# Nanobody substitutions against the ThiS protein

Target, ThiS: MNLKINGNQIEVPASVKTVAELLTHLELDNRIVVVERNKDILQKDDHTDTSVFDGDQIEIVTFVGGG

Starting nanobody, numbered sequentially along the chain: QVQLVESGGGLVQAGGSLRLSCAASGRTFSILLDGWFRQAQGKEREFVATIRAYYGETYYTNSVKGRFTISRDDATNTVYLQMNSLKPEDTAIYYCAAATLERDEEDGTTTIEKYWGQGTQVTVSS

Folding the sequences together gives this model.
Amino acid sequence: MNLKINGNQIEVPASVKTVAELLTHLELDNRIVVVERNKDILQKDDHTDTSVFDGDQIEIVTFVGGG
Amino acid sequence: QVQLVESGGGLVQAGGSLRLSCAASGRTFSILLDGWFRQAQGKEREFVATIRAYYGETYYTNSVKGRFTISRDDATNTVYLQMNSLKPEDTAIYYCAAATLERDEEDGTTTIEKYWGQGTQVTVSS
């Protein structure tokens, strides 16, 4: 499926179902992030219960992408 | 534009404490995250702590857990790092950071902006 992540069209595996799984796919699962999905800012507790769908707009705010 | 100014660094003996402050100034922005990073001489900059603005969620690197506390005054956009039980290995330049999410109201385009302070030296002597 295709997502718009931080302004970029990104193809992710169809096995990614939730925001928590998306963060794992992006190697951000152990980072401090604020996620906005379709203009809704998510609490950390919501990541496992929030689904992602083809065409969703995702903004990931973090200090550390790998460092 | 946001400017970040750190203060509170200095020289302290091992086992001592310091409190760092970082004041944000500039035009009105929604800060989503504040953080502290440090860089020892000859090493890469490393993450220390972060706090989510207004909600207060915090996260620390393992080497500082139980010794350092990040806090934030949401009314003044000032973030603090209380450093207790300091060790010589904590010697570094400490940088504060802030991350914002900015939205173009006309087309919904979003920009993530990150701001860094100039750094404040913390030196812990044995």

All structures and binding effects described here come from computation rather than measurement.

## Round 1: T110S

Given T110S, the model expects essentially unaltered binding. The binder's T110, in CDR3, rests against target E59. Serine keeps that contact and adds a hydrogen bond to target E36, but an exposed hydrogen bond competes with water, which may explain why it adds so little. The starting design remains the parent sequence.

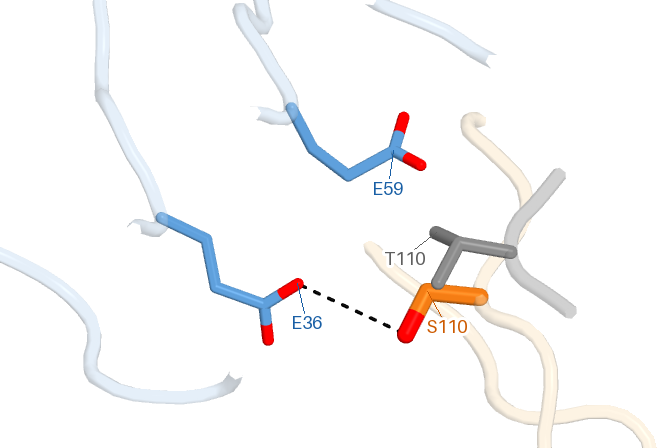
T110S beside target E36 and E59, with the old side chain gray, the new one orange and the target's residues blue. In every panel, a dashed line is a polar contact in that particular model; the text goes by what most predictions agree on, which may be fewer bonds.

## Round 2: L33E, G35L, A98I and R103S

The modeling suggests that L33E, G35L, A98I and R103S together loosen binding. The variant has no reliable placement on the target, so only the old contacts offer clues. In CDR1, binder L33 lies on target V34, V61 and F63, a hydrophobic patch ill suited to glutamate. Binder G35 and A98 graze target F63, and serine cannot reproduce binder R103's salt bridge to target E36. Any of these changes could be responsible, and none is kept.

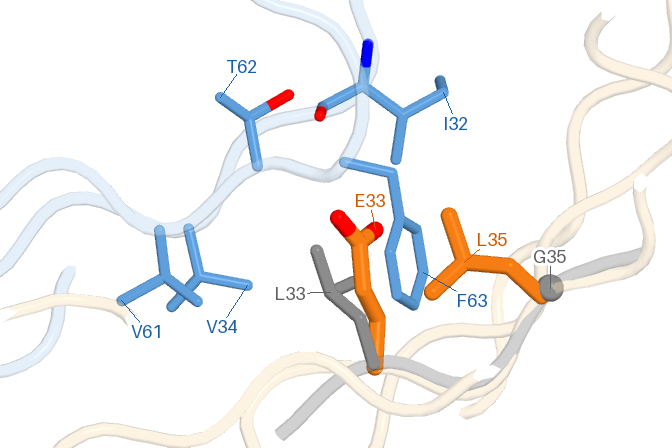
L33E and G35L near target I32, V34, V61, T62 and F63, with the variant laid onto the earlier pose.

## Round 3: L32F, D34E, A97R and L101I

The binder with L32F, D34E, A97R and L101I is predicted to be weaker than the parent sequence. Again the pose is uncertain. Originally, binder L32 touches target V61, binder D34 and A97 border target F63, and binder L101 lies across target E36, E59 and V61. A large, charged arginine beside the phenyl ring is a plausible problem, but its effect cannot be separated from the rest. The set is dropped.

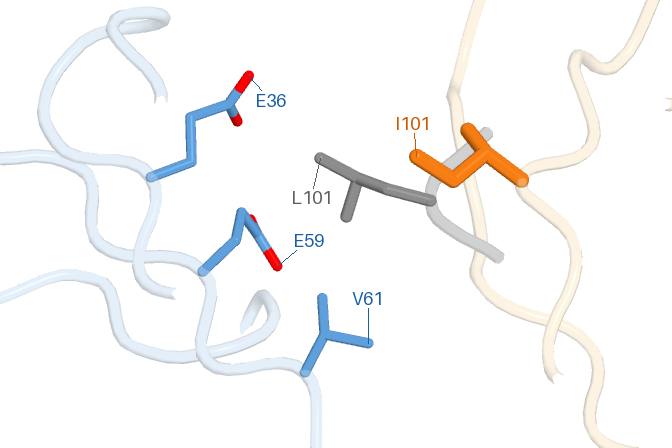
L101I near target E36, E59 and V61, with the variant laid onto the earlier pose.

## Round 4: L32R, D34I, Y55F and K114E

Predicted affinity after L32R, D34I, Y55F and K114E stands far above that of the parent sequence. In CDR1, binder R32 extends the leucine's contact with target V61 to V34 and I41, and forms a salt bridge with target E36. Binder I34, like the aspartate, only brushes target F63, but removes a charge beside it. In CDR2, binder F55 spreads from target Q43 onto I41 and L42.

In CDR3, binder K114 had a hydrogen bond to the backbone of target T62. E114 instead lies against target F63 and V64 and bonds to the backbone of V64 and G65, whose amide groups suit a carboxylate. No single substitution can take the credit, and all four enter the new parent sequence.

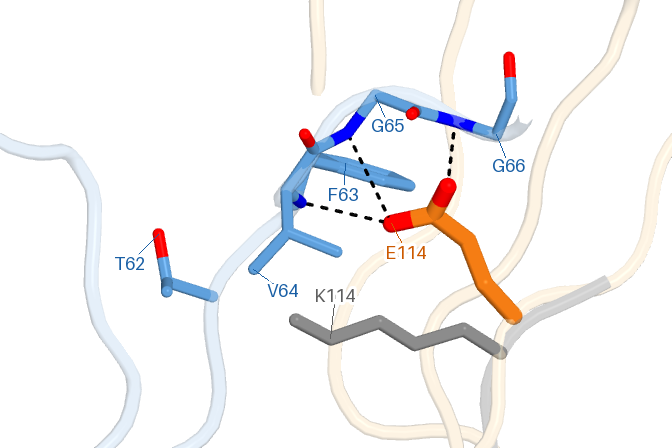
K114E beside the target stretch from T62 to G66.

## Round 5: R32N and I112V

Under R32N and I112V, modeled binding is far worse. Binder N32 retains target V61 but loses V34, I41 and the salt bridge to E36. In CDR3, binder V112 also holds target V61 while giving up N6. Both side chains are shorter, and together they probably leave the target's strand surface poorly covered. The parent sequence stands.

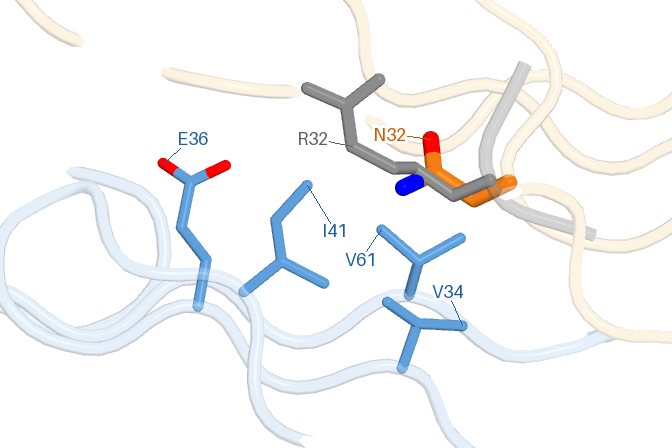
R32N near target V34, E36, I41 and V61.

## Round 6: R52V

If R52V goes ahead, the parent sequence is expected to be outperformed. Binder R52, in CDR2, contacts target V34 and Q43 and hydrogen bonds to the backbone of L42. Valine keeps only V34, so the gain is not a matter of added contacts. A compact hydrophobic group may suit this spot better than a flexible, charged one that must shed water to bind. R52V is carried forward.

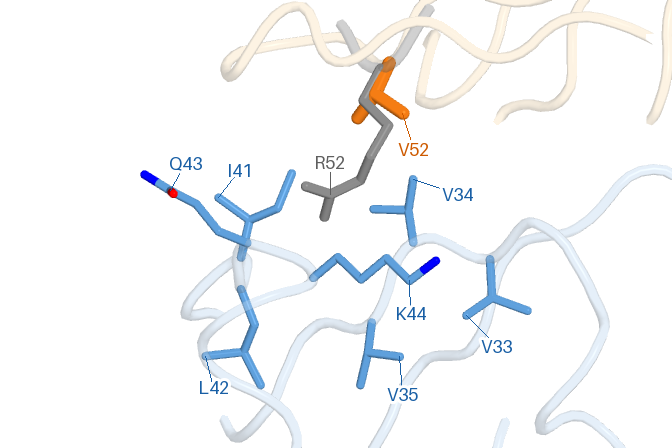
R52V among target V33 to V35 and I41 to K44.

## Round 7: R32K

Given R32K, the model expects binding to stay about the same. Lysine preserves the contacts with target V34 and V61 and the salt bridge to E36. It lets go of target I41, and binder E57 loses a hydrogen bond to the backbone of target K44, apparently at little cost. The parent sequence keeps arginine.

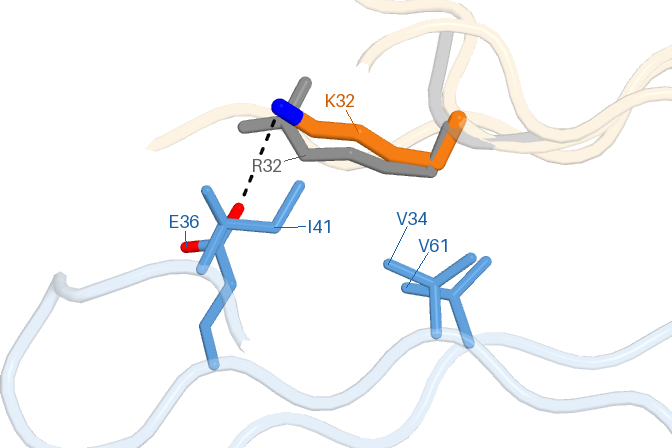
R32K near target V34, E36, I41 and V61.

## Round 8: V52S, F55Q, R103Q and E114Y

The modeled complex suggests that V52S, F55Q, R103Q and E114Y loosen binding. Binder S52 hardly reaches target V34, while binder Q55 trades packing against target I41 and L42 for a hydrogen bond to the L42 backbone. Binder Q103 loses the arginine's salt bridge, here to target E59. Binder Y114 bonds to the backbone of target T62 instead of V64 to G66. Lost hydrophobic cover and lost charged interactions could both contribute, and the set is discarded.

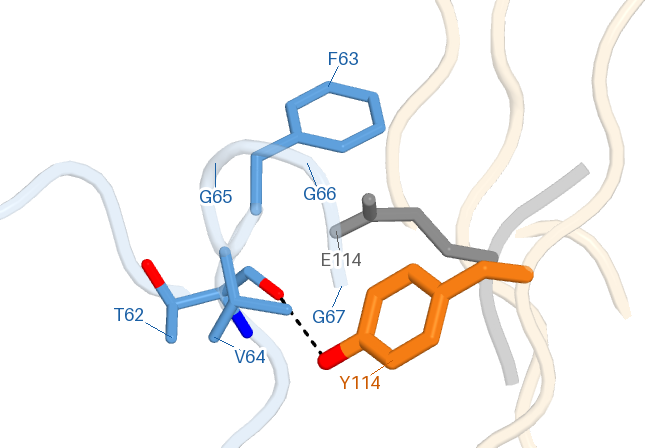
E114Y beside the target stretch from T62 to G67.

## Round 9: R32L

The binder with R32L is predicted to be comparable to the parent sequence. The original leucine, restored in this newer background, reaches both target V34 and V61, though it loses I41 and cannot pair with E36. So the salt bridge appears dispensable: what arginine, lysine and leucine share is a hydrocarbon stretch covering those valines. Arginine stays.

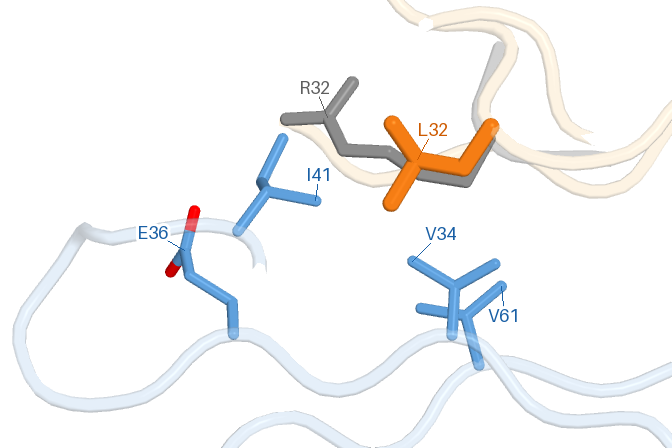
R32L near target V34, E36, I41 and V61.

## Round 10: L33F and R103N

Computed affinity after L33F and R103N stands far below that of the parent sequence. Binder L33 sits on target V34, T62 and F63, and phenylalanine adds I32, V33 and V61. Meanwhile, binder R32 loses target V34 and binder T50 loses target I32, hinting that the ring displaces its neighbors. Binder N103 gives up target K39 and the salt bridge to E59, and only grazes Q57. Neither substitution is kept.

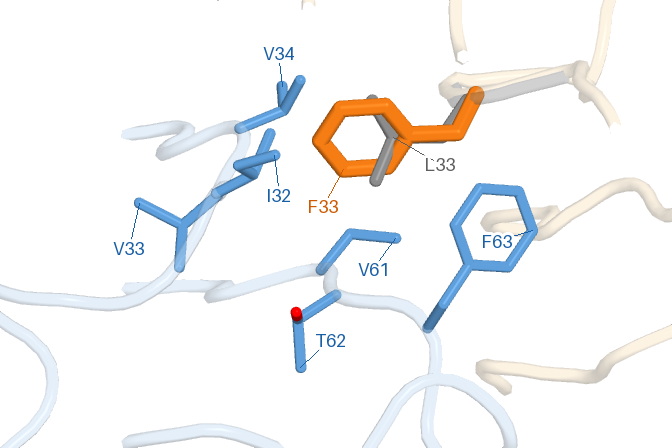
L33F among target I32 to V34 and V61 to F63.

## Round 11: A97M

Under A97M, predicted binding is worse. Both alanine and methionine at this CDR3 position touch target F63. With methionine, binder T50 also meets F63, while binder I112 loses target N6. The longer side chain may shift how the phenyl ring is seated, which would also fit the poor result of the variant containing A97R. Alanine is retained.

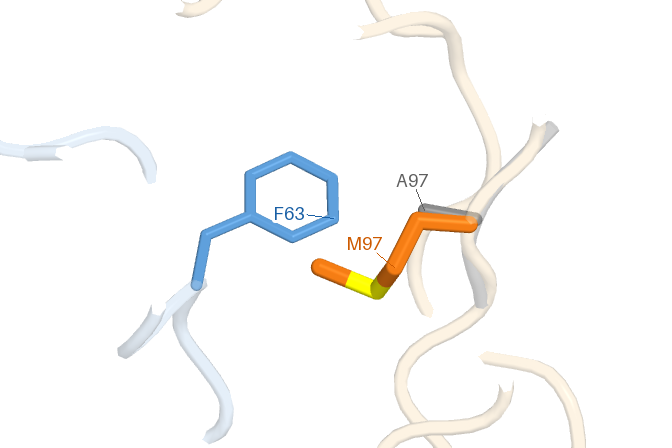
A97M beside target F63.

## Round 12: L33F

If L33F goes ahead alone, the parent sequence is expected to be much the better binder. The ring again extends the leucine's contacts to target I32, V33 and V61. This substitution is therefore enough for a large predicted loss without R103N. Touching more residues need not mean fitting better, and the site probably lacks room for a rigid aromatic group. Leucine stays.

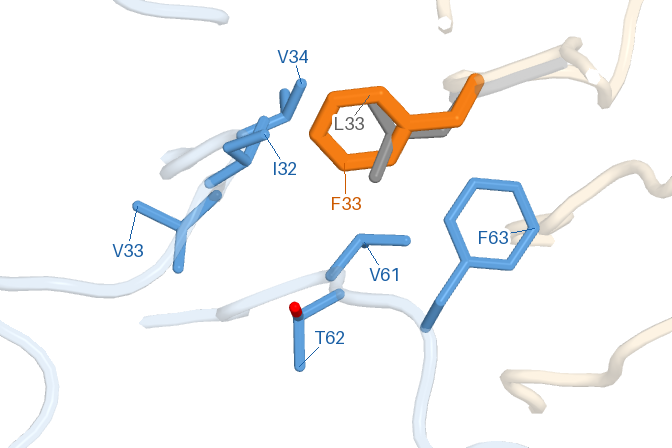
L33F against target I32, V33, V34, V61, T62 and F63.

## Round 13: F55L and G108N

Given F55L and G108N, the model expects improved binding. Binder L55 keeps target I41 and Q43 while releasing L42, so this position does not seem to need a ring. In CDR3, binder G108 only skims target K4, whereas asparagine hydrogen bonds to it through both backbone and side chain. The gain could come from either change, and both join the parent sequence.

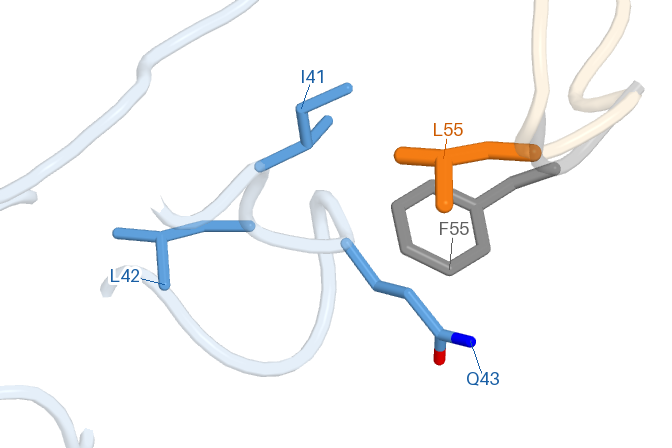
F55L near target I41, L42 and Q43.

## Round 14: L33F and N108R

The modeled complex suggests that L33F with N108R greatly loosens binding. Binder F33 makes the same enlarged set of contacts as before, while binder T50 loses target I32 and framework residue W116 loses target G66. Binder R108 keeps only the backbone hydrogen bond to target K4. Since L33F alone is predicted to be so costly, little can be concluded about the arginine. Both are dropped.

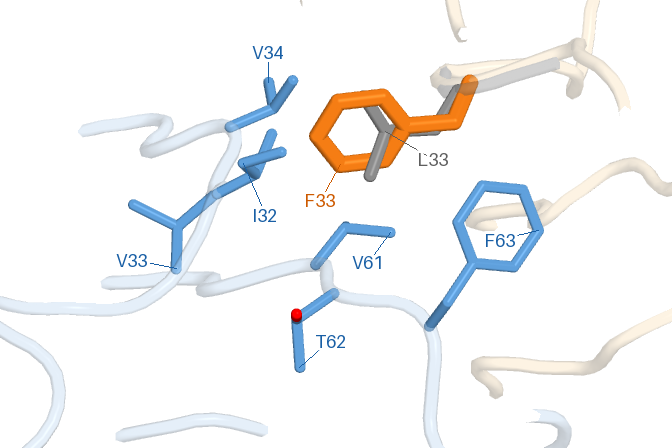
L33F near target I32 to V34 and V61 to F63.

## Round 15: R32H

The binder with R32H is predicted to be weaker than the parent sequence. Histidine keeps target V61 and replaces the salt bridge to E36 with a hydrogen bond, but misses V34. Binder N108 also shifts a hydrogen bond from target K4 to Q57. Because leucine manages without any bond to E36, the lost cover over target V34 is the likelier cause. Arginine remains.

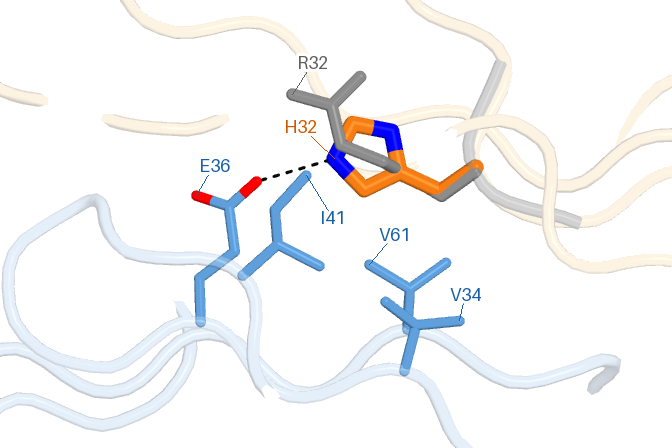
R32H near target V34, E36, I41 and V61.

## Round 16: Y54H and E105R

Predicted affinity after Y54H and E105R stands below that of the parent sequence. In CDR2, binder Y54 leans on target I41, which the smaller histidine scarcely reaches. In CDR3, binder E105 pairs with target K39, whereas arginine carries the same charge as that lysine and finds no lasting partner. Binder R103 also loses its salt bridge to target E59, and binder N108 its bonds to target K4, suggesting a wider disturbance of the loop. The parent sequence is unchanged.

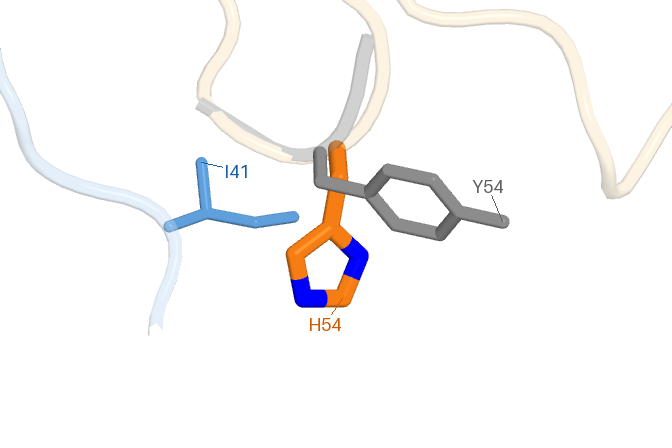
Y54H beside target I41.

## Round 17: R32N and T110D

Under R32N and T110D, modeled binding is far worse. Binder N32 touches target V61 and hydrogen bonds to E36 but, like histidine, misses V34. Binder T110 lies against target N6 and E59. Aspartate loses N6 and puts a negative charge next to E59, where repulsion is likely. Both changes look unfavorable, though their shares are unknown, and neither is kept.

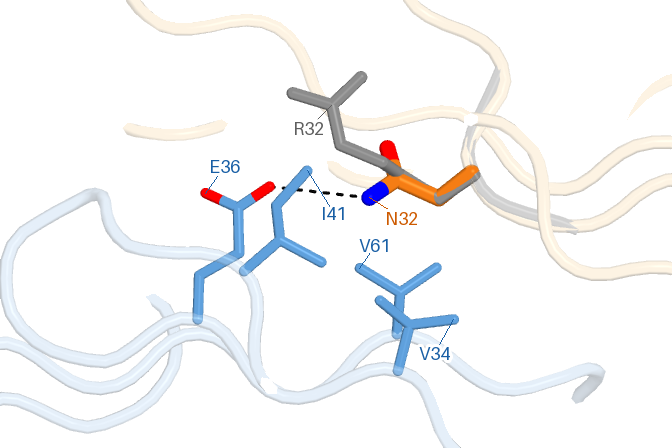
R32N beside target V34, E36, I41 and V61.

## Round 18: T110P

If T110P goes ahead, the parent sequence is expected to be outperformed. Proline keeps the threonine's contacts with target N6 and E59 and adds G7. Binder N108 moves from target K4 to K39, binder E105 gives up its salt bridge to K39, and binder W116 meets target G65. The uncharged ring may fit this target loop more closely while stiffening CDR3, and the lost polar contacts appear replaceable. T110P is carried forward.

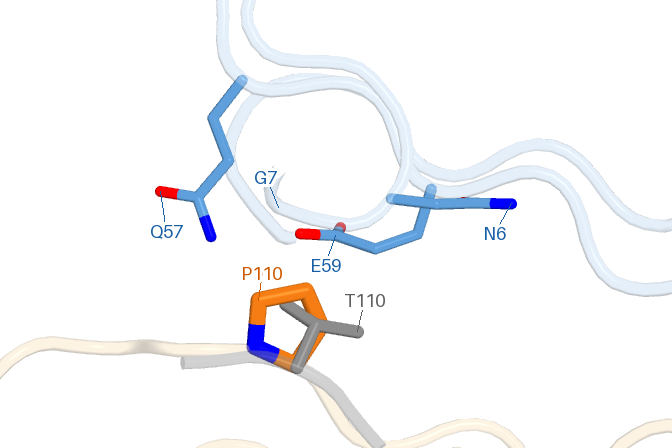
T110P near target N6, G7, Q57 and E59.

## The design with L32R, D34I, R52V, Y55L, G108N, T110P and K114E

The round 18 variant is the best overall. It is predicted to bind far better than the starting nanobody, and its interface is modeled with confidence.

Final sequence: QVQLVESGGGLVQAGGSLRLSCAASGRTFSIRLIGWFRQAQGKEREFVATIVAYLGETYYTNSVKGRFTISRDDATNTVYLQMNSLKPEDTAIYYCAAATLERDEEDNTPTIEEYWGQGTQVTVSS

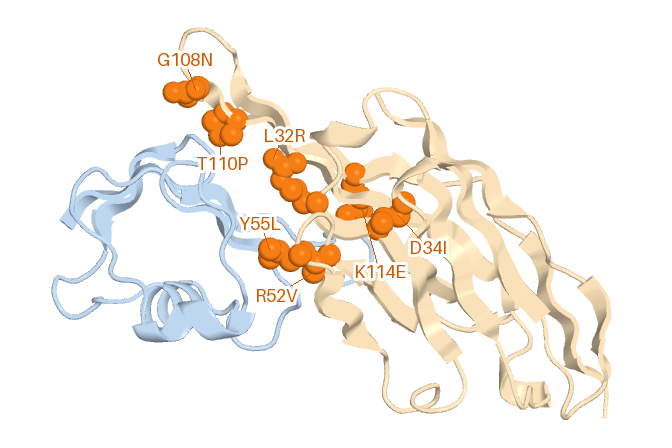
The whole final complex, with the target pale blue, the binder pale orange and the side chains that differ from the start as orange spheres.

The predictions favor close hydrophobic cover of target V34, V61 and F63. Binder position 32 does best with a flexible hydrocarbon stretch that reaches both valines, as arginine, lysine and leucine do, and a salt bridge to target E36 is optional. Leucine suits binder position 33, valine 52 and alanine 97. Binder F37 and A99 add to the cover of target F63, and binder L101 and I112 to that of target V61.

Around this core, the favored design places binder Y54 and L55 on target I41, and proline at 110 against target N6, G7 and E59. Binder R103 pairs with target E36 and E59, binder N108 bonds to target K39, and the carboxylate of binder E114 meets the backbone of target V64 and G65. Of these outer positions, only 110 was tested alone.

The predictions argue most clearly against phenylalanine at binder position 33, methionine at 97 and histidine at 32. With less certainty, they also disfavor asparagine at 32, stripping the charge from 103, and placing like charges beside target E59 or K39.